The target is the molybdopterin synthase catalytic subunit from Pseudomonadota.

Target sequence: MSATVRVRVQEGDFDVASLQRSLLQGDAAEGAIATFTGYVRNSNNDRPVLALELEHYPGMTERSITSIARDACARWPLLAVGVVHRVGKLKPANQIVWVGVSAKHREAAFAACEFIMDYLKTRAPFWKKETGPDGSHWVDARQSDNERAGRW

Starting binder: MKDFFEKLLKKVKNEKLKELLINNFSPQMEYTEKQLEKKAKEGDEEAAKELKEFRKFMKKKIKQFLEDELEGGLFGFSEEDLDEDFDIDEFFNQ

Backbone model:
């Protein structure tokens, strides 16, 4: 039995309530949903953030995220996985990414949601440029993010 | 692309710049190339085409990153942080 996987990469915003409902298939098999929503913060490493631009590899990004979601489905007994990731220009308080997982029980839902986020932050082909008062700079991938992904 | 990236890292003298290159590019390259190489070896011609395009795209992204960091990045890198013989345009046009 294979889980339902839905992946979108888009510039436009998204509605988390609708996305959460989409994890339910109508047969009441789901005992748990775990979700994560990422947001643009107004600062990074104590520097103000005025804008964030997310660059990506079109087409390949979607396939990479789908592969990550399918890896999660292979590790845990999931019912549905959804991922929506924004690209392009974003501002503080904008949503960036949504991950949602449904499963029969909460342990699989929590673990898979966390796994998917850890891999998205390190394996998906996204690159971020922040704009602050002094200009634009690439955002470094954090060593802590690599360490978290490596635990899986 | 692994060989290309390793050759690039050998041209970088500054350990922080080397760390930034590894952290920002190595995980994506390893994950994506592994998936595409597997499919290409199984005879998937679409995956083989995508692998070539991915490698070209990644070289462009790495070149852009390096140029941006040398021009005015947060860490103040300069051409002194690269080998004296290193020419960015020449290296990336091979």
């Amino acid at each position: 039995m294979s889980a339902t996987v839905r992946v979108r990469v888009q510039e436009g915003d998204f509605d988390v309530a609708s996305l959460q409902r989409s994890l339910l298939q109508g047969d009441a098999a789901e005992g748990a949903i775990a979700t994560f929503t990422g947001y643009v913060r107004n600062s990074n490493n104590d520097r103000p953030v005025l804008a964030l631009e997310l660059e990506h590899y079109p087409g390949m990004t979607e396939r990479s995220i789908t592969s990550i979601a399918r890896d999660a489905c292979a590790r845990w007994p999931l019912l549905a996985v959804g991922v929506v990731h924004r690209v392009g220009k974003l501002k503080p308080a904008n949503q960036i990414v949504w991950v949602g997982v449904s499963a029969k029980h909460r342990e699989a839902a929590f673990a898979a949601c966390e796994f998917i986020m850890d891999y998205l932050k390190t394996r998906a082909p996204f690159w971020k440029k922040e704009t602050g008062p002094d200009g634009s700079h690439w955002v470094d991938a954090r060593q802590s993010d690599n360490e978290r992904a490596g635990r899986w | 692309m692994k060989d290309f990236f390793e050759k690039l890292l050998k041209k970088v003298k500054n350990e922080k710049l080397k760390e930034l290159l590894i952290n920002n590019f190595s995980p994506q390259m390893e994950y994506t190339e592994k998936q595409l190489e597997k499919k290409a070896k199984e005879g998937d011609e679409e995956a083989a085409k995508e692998l070539k395009e991915f490698r070209k795209f990644m070289k462009k992204k790495i070149k852009q990153f390096l140029e941006d960091e040398l021009e005015g990045g947060l860490f103040g890198f300069s051409e002194e942080d690269l080998d004296e013989d290193f020419d960015i345009d020449e290296f990336f046009n091979q």

Nothing here comes from experiment: the structures and the effects on binding are all computed predictions.

## Round 1: Position 29

What does phenylalanine in place of the binder's Met29 do? It outperforms the starting design in silico and becomes the current lead. Neither side chain holds a steady contact with the target from this spot in helix 3, so the benefit may be indirect. Next door, binder Gln28 gains hydrogen bonds to the target's Trp127 and the backbone of its Ala124.

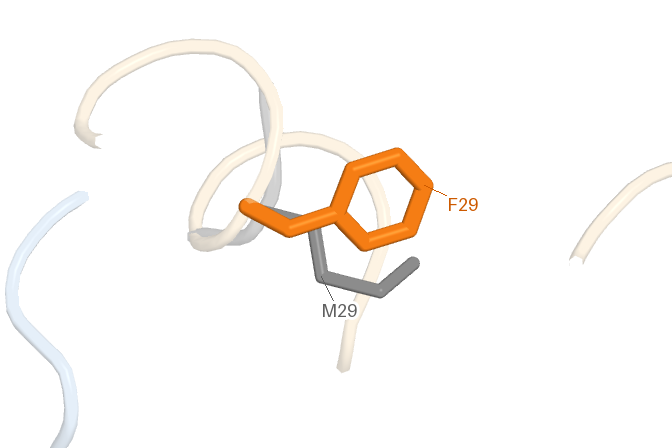
Phenylalanine (orange) in place of Met29 (gray), with no target residue, blue in the close-ups, near enough to draw. In every panel, a dashed line is a polar contact in that particular model; the text goes by what most predictions agree on, which may be fewer bonds.

## Round 2: Position 31

How about a larger ring, with tryptophan in place of the binder's Tyr31? The design ranks far lower than the current lead. Tyrosine lies against the target's Ser67, Ile68, Tyr119 and Arg123, and hydrogen-bonds to Asp71 and nearby backbone. With tryptophan, no reliable bound arrangement emerges, perhaps because its ring cannot reproduce those bonds.

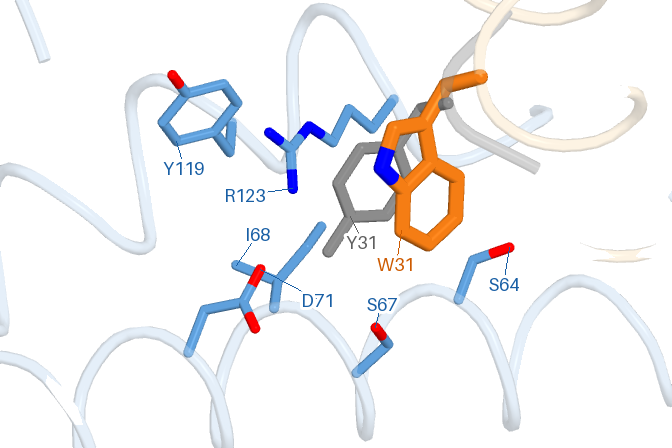
Tryptophan in place of Tyr31, among target Ser67, Ile68, Asp71, Tyr119 and Arg123.

## Round 3: Position 25

What follows from leucine in place of Phe25, in a binder loop? This edit underperforms the current lead in silico by a wide margin. Phenylalanine rests on the target's Trp127, whereas the leucine variant cannot be placed with confidence. Both side chains are hydrophobic, which suggests that the broad aromatic face matters.

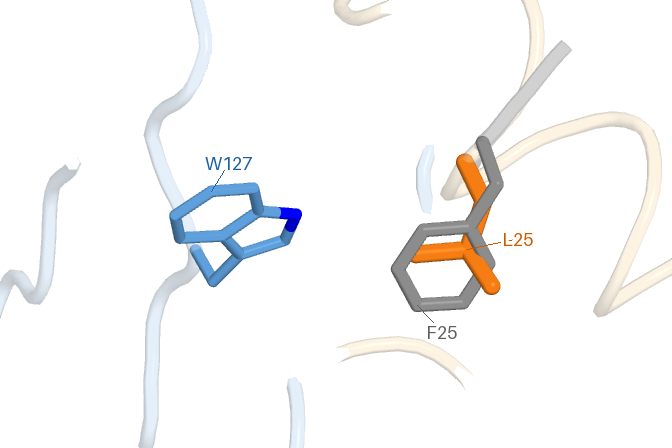
Leucine in place of Phe25, overlaid on the earlier design's pose beside target Trp127.

## Round 4: Position 58

And leucine in place of Met58, in the binder's helix 4? It ranks lower, and the current lead stands. Methionine also touches the target's Trp127, and without it the binding pose becomes uncertain. A flexible, unbranched chain may fit against that ring more easily than a branched one.

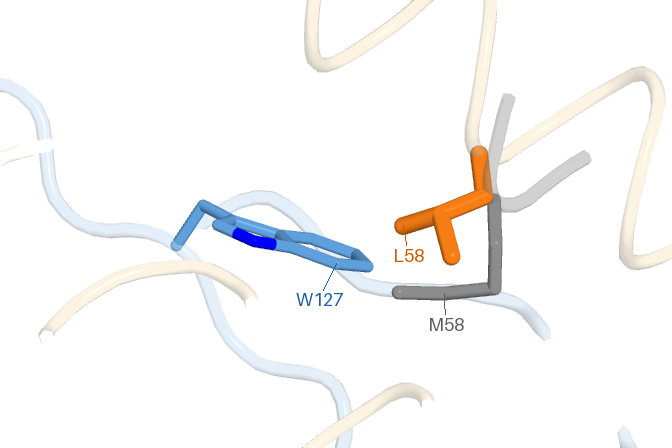
Leucine in place of Met58, near target Trp127.

## Round 5: Position 57

How does the binder fare with valine in place of Phe57? It underperforms the current lead in silico. Phenylalanine spans the target's Tyr57 and Trp127, but the shorter valine reaches only Tyr57. Several polar contacts rearrange elsewhere, though the lost packing on Trp127 seems the likeliest cost.

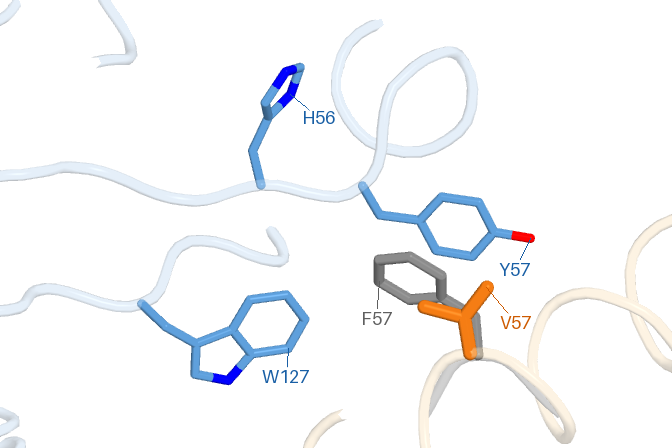
Valine in place of Phe57, with target His56, Tyr57 and Trp127.

## Round 6: Position 31

What happens with phenylalanine in place of the binder's Tyr31? The variant ranks far below the current lead. It keeps the ring and drops only the hydroxyl, yet has no dependable pose. Together with the tryptophan result, this suggests that the current lead relies on tyrosine's hydrogen bonding around the target's Asp71.

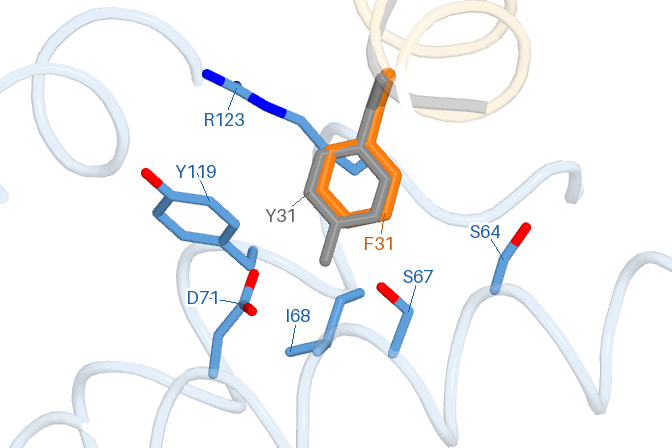
Phenylalanine in place of Tyr31, surrounded by target Ser67, Ile68, Asp71, Tyr119 and Arg123.

## Round 7: Positions 28 and 75

What about two binder edits together, glutamate in place of Gln28 and glutamine in place of Phe75? The pair ranks higher, and both enter the current lead.

Gln28 lies against the target's Arg123 and Trp127 and hydrogen-bonds along that stretch, while Glu28 simply rests on the target's Pro125. Phe75 only grazes the target's Asp140, while Gln75 settles against its His137. Binder Asn23 also moves its hydrogen bond from the target's Asn146 to Asp140. Neither edit is tested alone, so neither can take the credit.

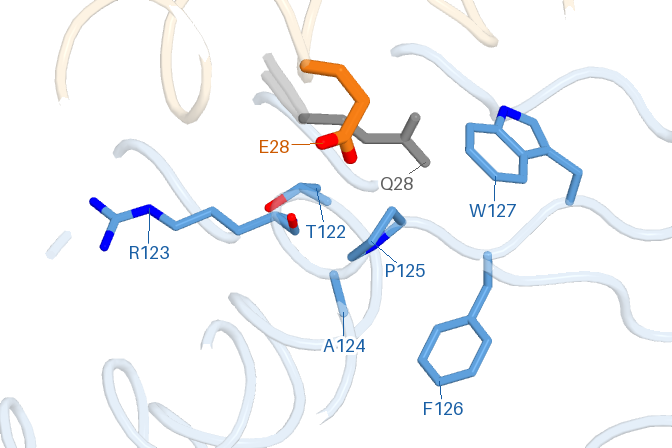
Glutamate in place of Gln28, beside the target stretch from Thr122 to Trp127.

## Round 8: Position 64

What does a new charge do, with glutamate in place of the binder's Gln64? In silico, it underperforms the current lead badly. Glutamine only brushes the target's Glu55 and Trp138, yet the glutamate variant has no trustworthy placement. Repulsion from Glu55 is a plausible cause, since charges act without close packing.

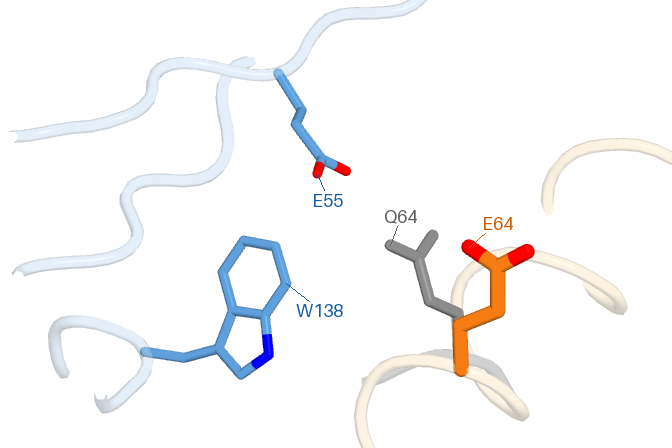
Glutamate in place of Gln64, near target Glu55 and Trp138.

## Round 9: Position 32

Where does tyrosine in place of the binder's Thr32 leave the design? It ranks higher and takes over as the current lead. Threonine touches only the target's Met60, whereas tyrosine also reaches Tyr57 and Arg63. Binder Phe29 now meets the target's Met60, Pro125 and Trp127 as well. This broader packing probably outweighs the few contacts lost elsewhere.

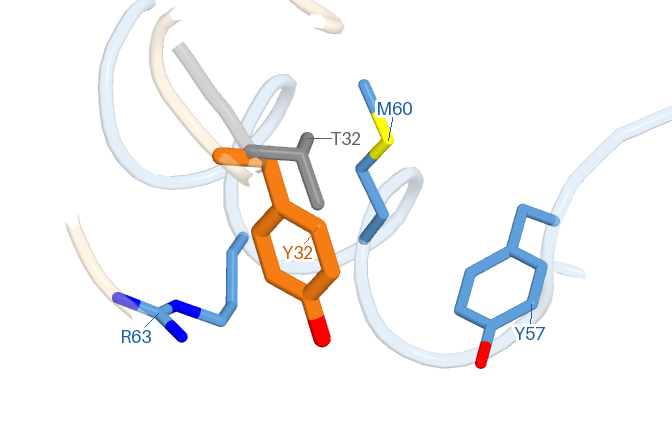
Tyrosine in place of Thr32, with the old binder laid onto the new pose beside target Tyr57, Met60 and Arg63.

## Round 10: Positions 23 and 32

What if the binder takes glutamine in place of Asn23 and phenylalanine in place of Tyr32? The result ranks far lower than the current lead. Asn23 hydrogen-bonds to the target's Asp140 and Arg142, while the longer Gln23 merely leans on its Ala141. Phe32 keeps tyrosine's packing partners, although binder Glu50 loses its hold on the target's Tyr57. The missing hydrogen bonds are likely suspects, but the two edits cannot be separated.

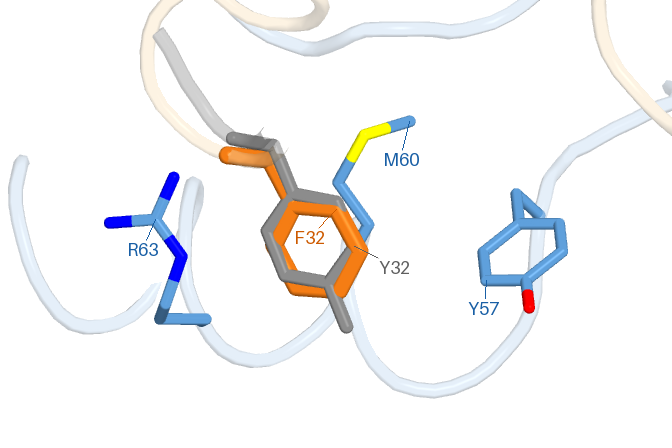
Phenylalanine in place of Tyr32, with target Tyr57, Met60 and Arg63.

## Round 11: Position 53

What comes of reversing a charge, with lysine in place of the binder's Glu53? The ranking hardly moves, and the current lead keeps glutamate. Either side chain just skims the target's Tyr57, so this position seems to contribute little.

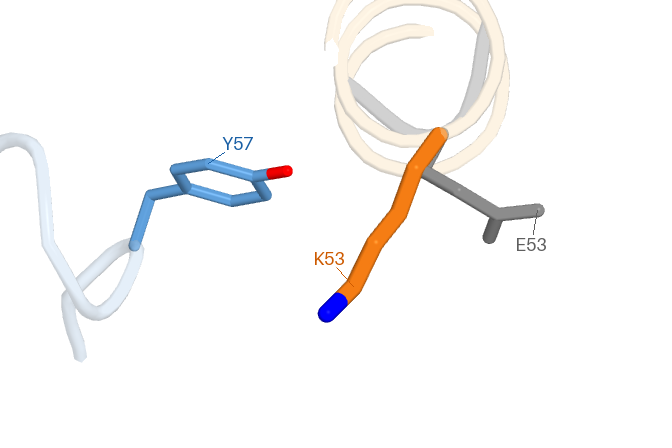
Lysine in place of Glu53, near target Tyr57.

## Round 12: Position 29

How does the original residue do now, with methionine in place of the binder's Phe29? It comes out about level with the current lead, so phenylalanine stays. Both side chains nestle against the target's Met60, Pro125 and Trp127. Phenylalanine's advantage in the first round apparently depends on the surrounding design, which has since changed.

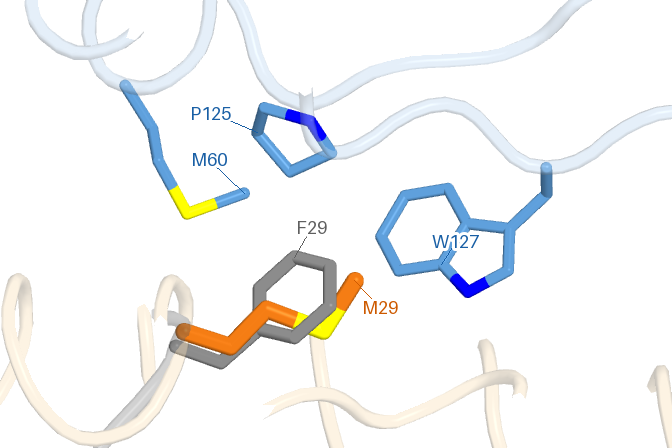
Methionine in place of Phe29, among target Met60, Pro125 and Trp127.

## Round 13: Position 20

And methionine in place of Leu20, in the binder's helix 2? This variant underperforms the current lead in silico. Both residues lie against the target's Asp140, so the local contact does not explain the drop. The cost may arise farther off, where binder Phe65 loses contact with target Trp127, and binder Glu69 with target Trp138.

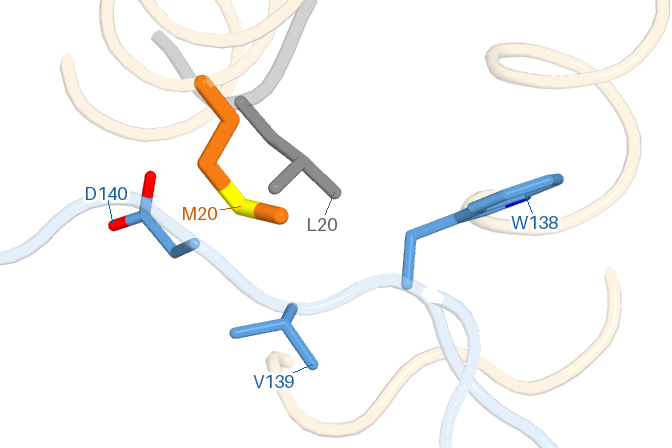
Methionine in place of Leu20, beside target Trp138, Val139 and Asp140.

## Round 14: Positions 20 and 54

What do tyrosine in place of Leu20 and threonine in place of Phe54 do to the binder? Together they rank far below the current lead. Leu20 touches the target's Asp140 and Phe54 covers its Tyr57 and Met60, but the variant gives no convincing pose to compare. Crowding at position 20, lost packing at position 54, or both could be responsible.

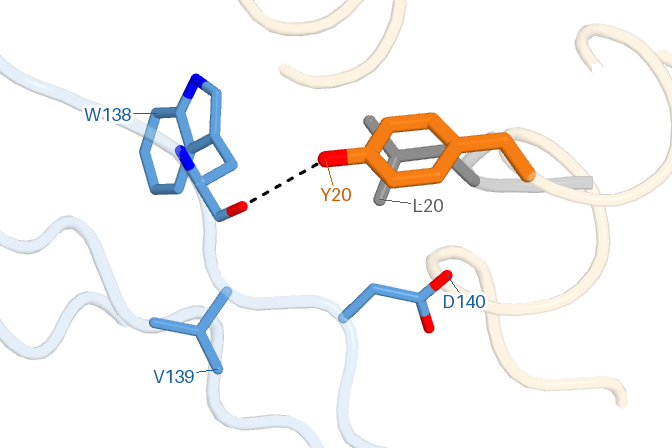
Tyrosine in place of Leu20, near target Trp138, Val139 and Asp140.

## Round 15: Position 25

How does arginine in place of the binder's Phe25 compare with the current lead? It underperforms heavily in silico. Arginine can stack on aromatic rings, but here it loses phenylalanine's contact with the target's Trp127 and finds no lasting partner. Binder Leu20 and Asn23 also let go of the target's Asp140. As with leucine, the result points to a need for an aromatic ring.

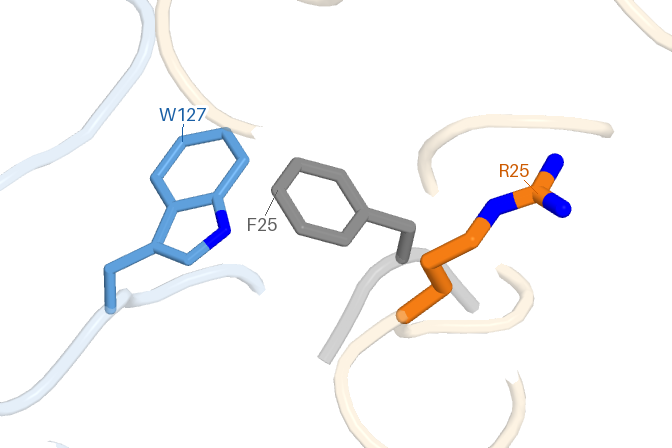
Arginine in place of Phe25, with target Trp127.

## Round 16: Position 72

What is the effect of serine in place of Gly72, in the binder's helix 4? It outperforms the current lead in silico and is carried forward. Glycine has no stable target contact, and serine only just reaches the target's Ser136. Nearby, binder Gln75 gains a hydrogen bond to the backbone of target Trp138, while binder Leu74 leaves target His137. Serine, being less flexible, may help by steadying the adjoining loop.

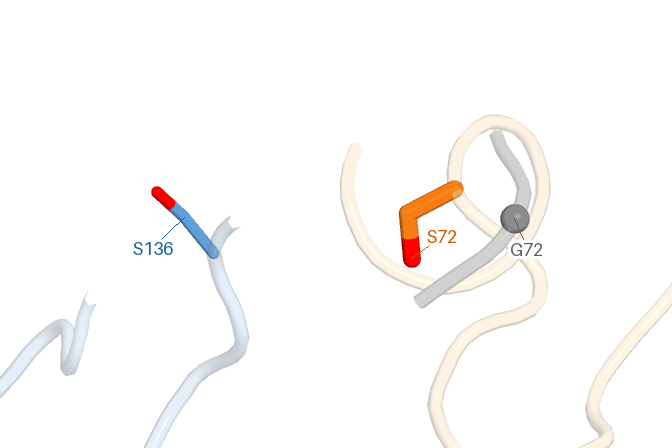
Serine in place of Gly72, near target Ser136.

## Round 17: Positions 20 and 74

What if the binder combines methionine in place of Leu20 with valine in place of Leu74? The ranking is about the same, and the current lead is kept. Position 20 still meets the target's Asp140. Leu74 lies along the target's Asp134, Gly135 and Ser136, whereas valine touches Gly135 and His137. Valine might offset methionine's earlier cost, but binder Ser72 has also arrived since then.

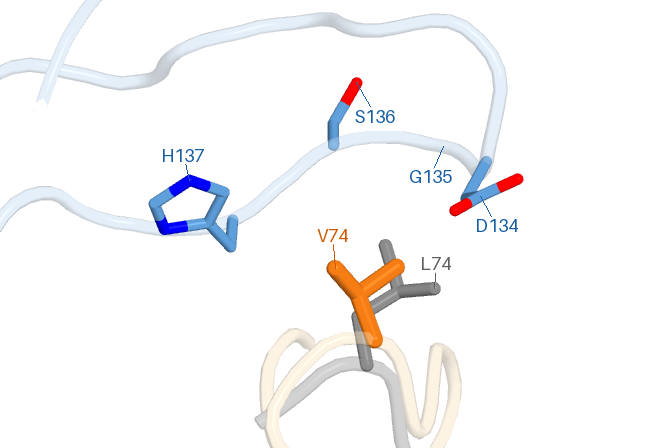
Valine in place of Leu74, beside the target stretch from Asp134 to His137.

## Round 18: Position 58

How about glutamine in place of the binder's Met58? It ranks lower than the current lead. Methionine's contact with the target's Trp127 disappears, and glutamine forms no steady substitute. Glutamine is similar in length but polar, while the leucine tried earlier is nonpolar but branched, so both shape and hydrophobicity seem to count.

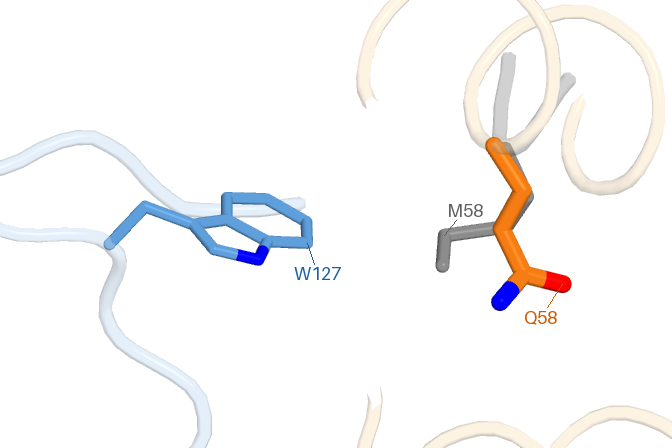
Glutamine in place of Met58, near target Trp127.

## What the predictions favor

The best design overall comes from round 16 and ranks far higher than the start. It carries Glu28, Phe29, Tyr32, Ser72 and Gln75, and its interface is predicted with confidence.

Final binder: MKDFFEKLLKKVKNEKLKELLINNFSPEFEYYEKQLEKKAKEGDEEAAKELKEFRKFMKKKIKQFLEDELESGLQGFSEEDLDEDFDIDEFFNQ

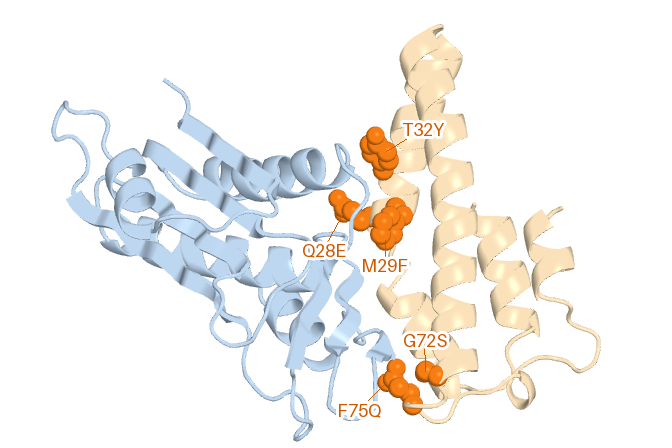
The final complex, with the target pale blue, the binder pale orange and the side chains that differ from the start as orange spheres.

Above all, the predictions favor aromatic and nonpolar cover for the target's Trp127, Tyr57 and Met60. On the binder, that means phenylalanine at 25 and 57, methionine at 58, tyrosine at 32, and either phenylalanine or methionine at 29. Binder Phe54 joins this patch, though it is never changed alone.

Polar contacts surround that core in the model. Binder Asn23 hydrogen-bonds to target Asp140, and binder Glu69 and Gln75 to the backbone of target Trp138, with serine preferred to glycine at nearby position 72. Binder Lys61 and Asp68, neither of them edited, form salt bridges with the target's Glu55 and Lys129 respectively. Binder Tyr31 tolerates neither early replacement, so keeping it is prudent even though it is not among the final contacts.

The predictions disfavor smaller or more polar side chains against the target's Trp127, a negative charge at binder position 64 near the target's Glu55, and methionine as a lone replacement for binder Leu20.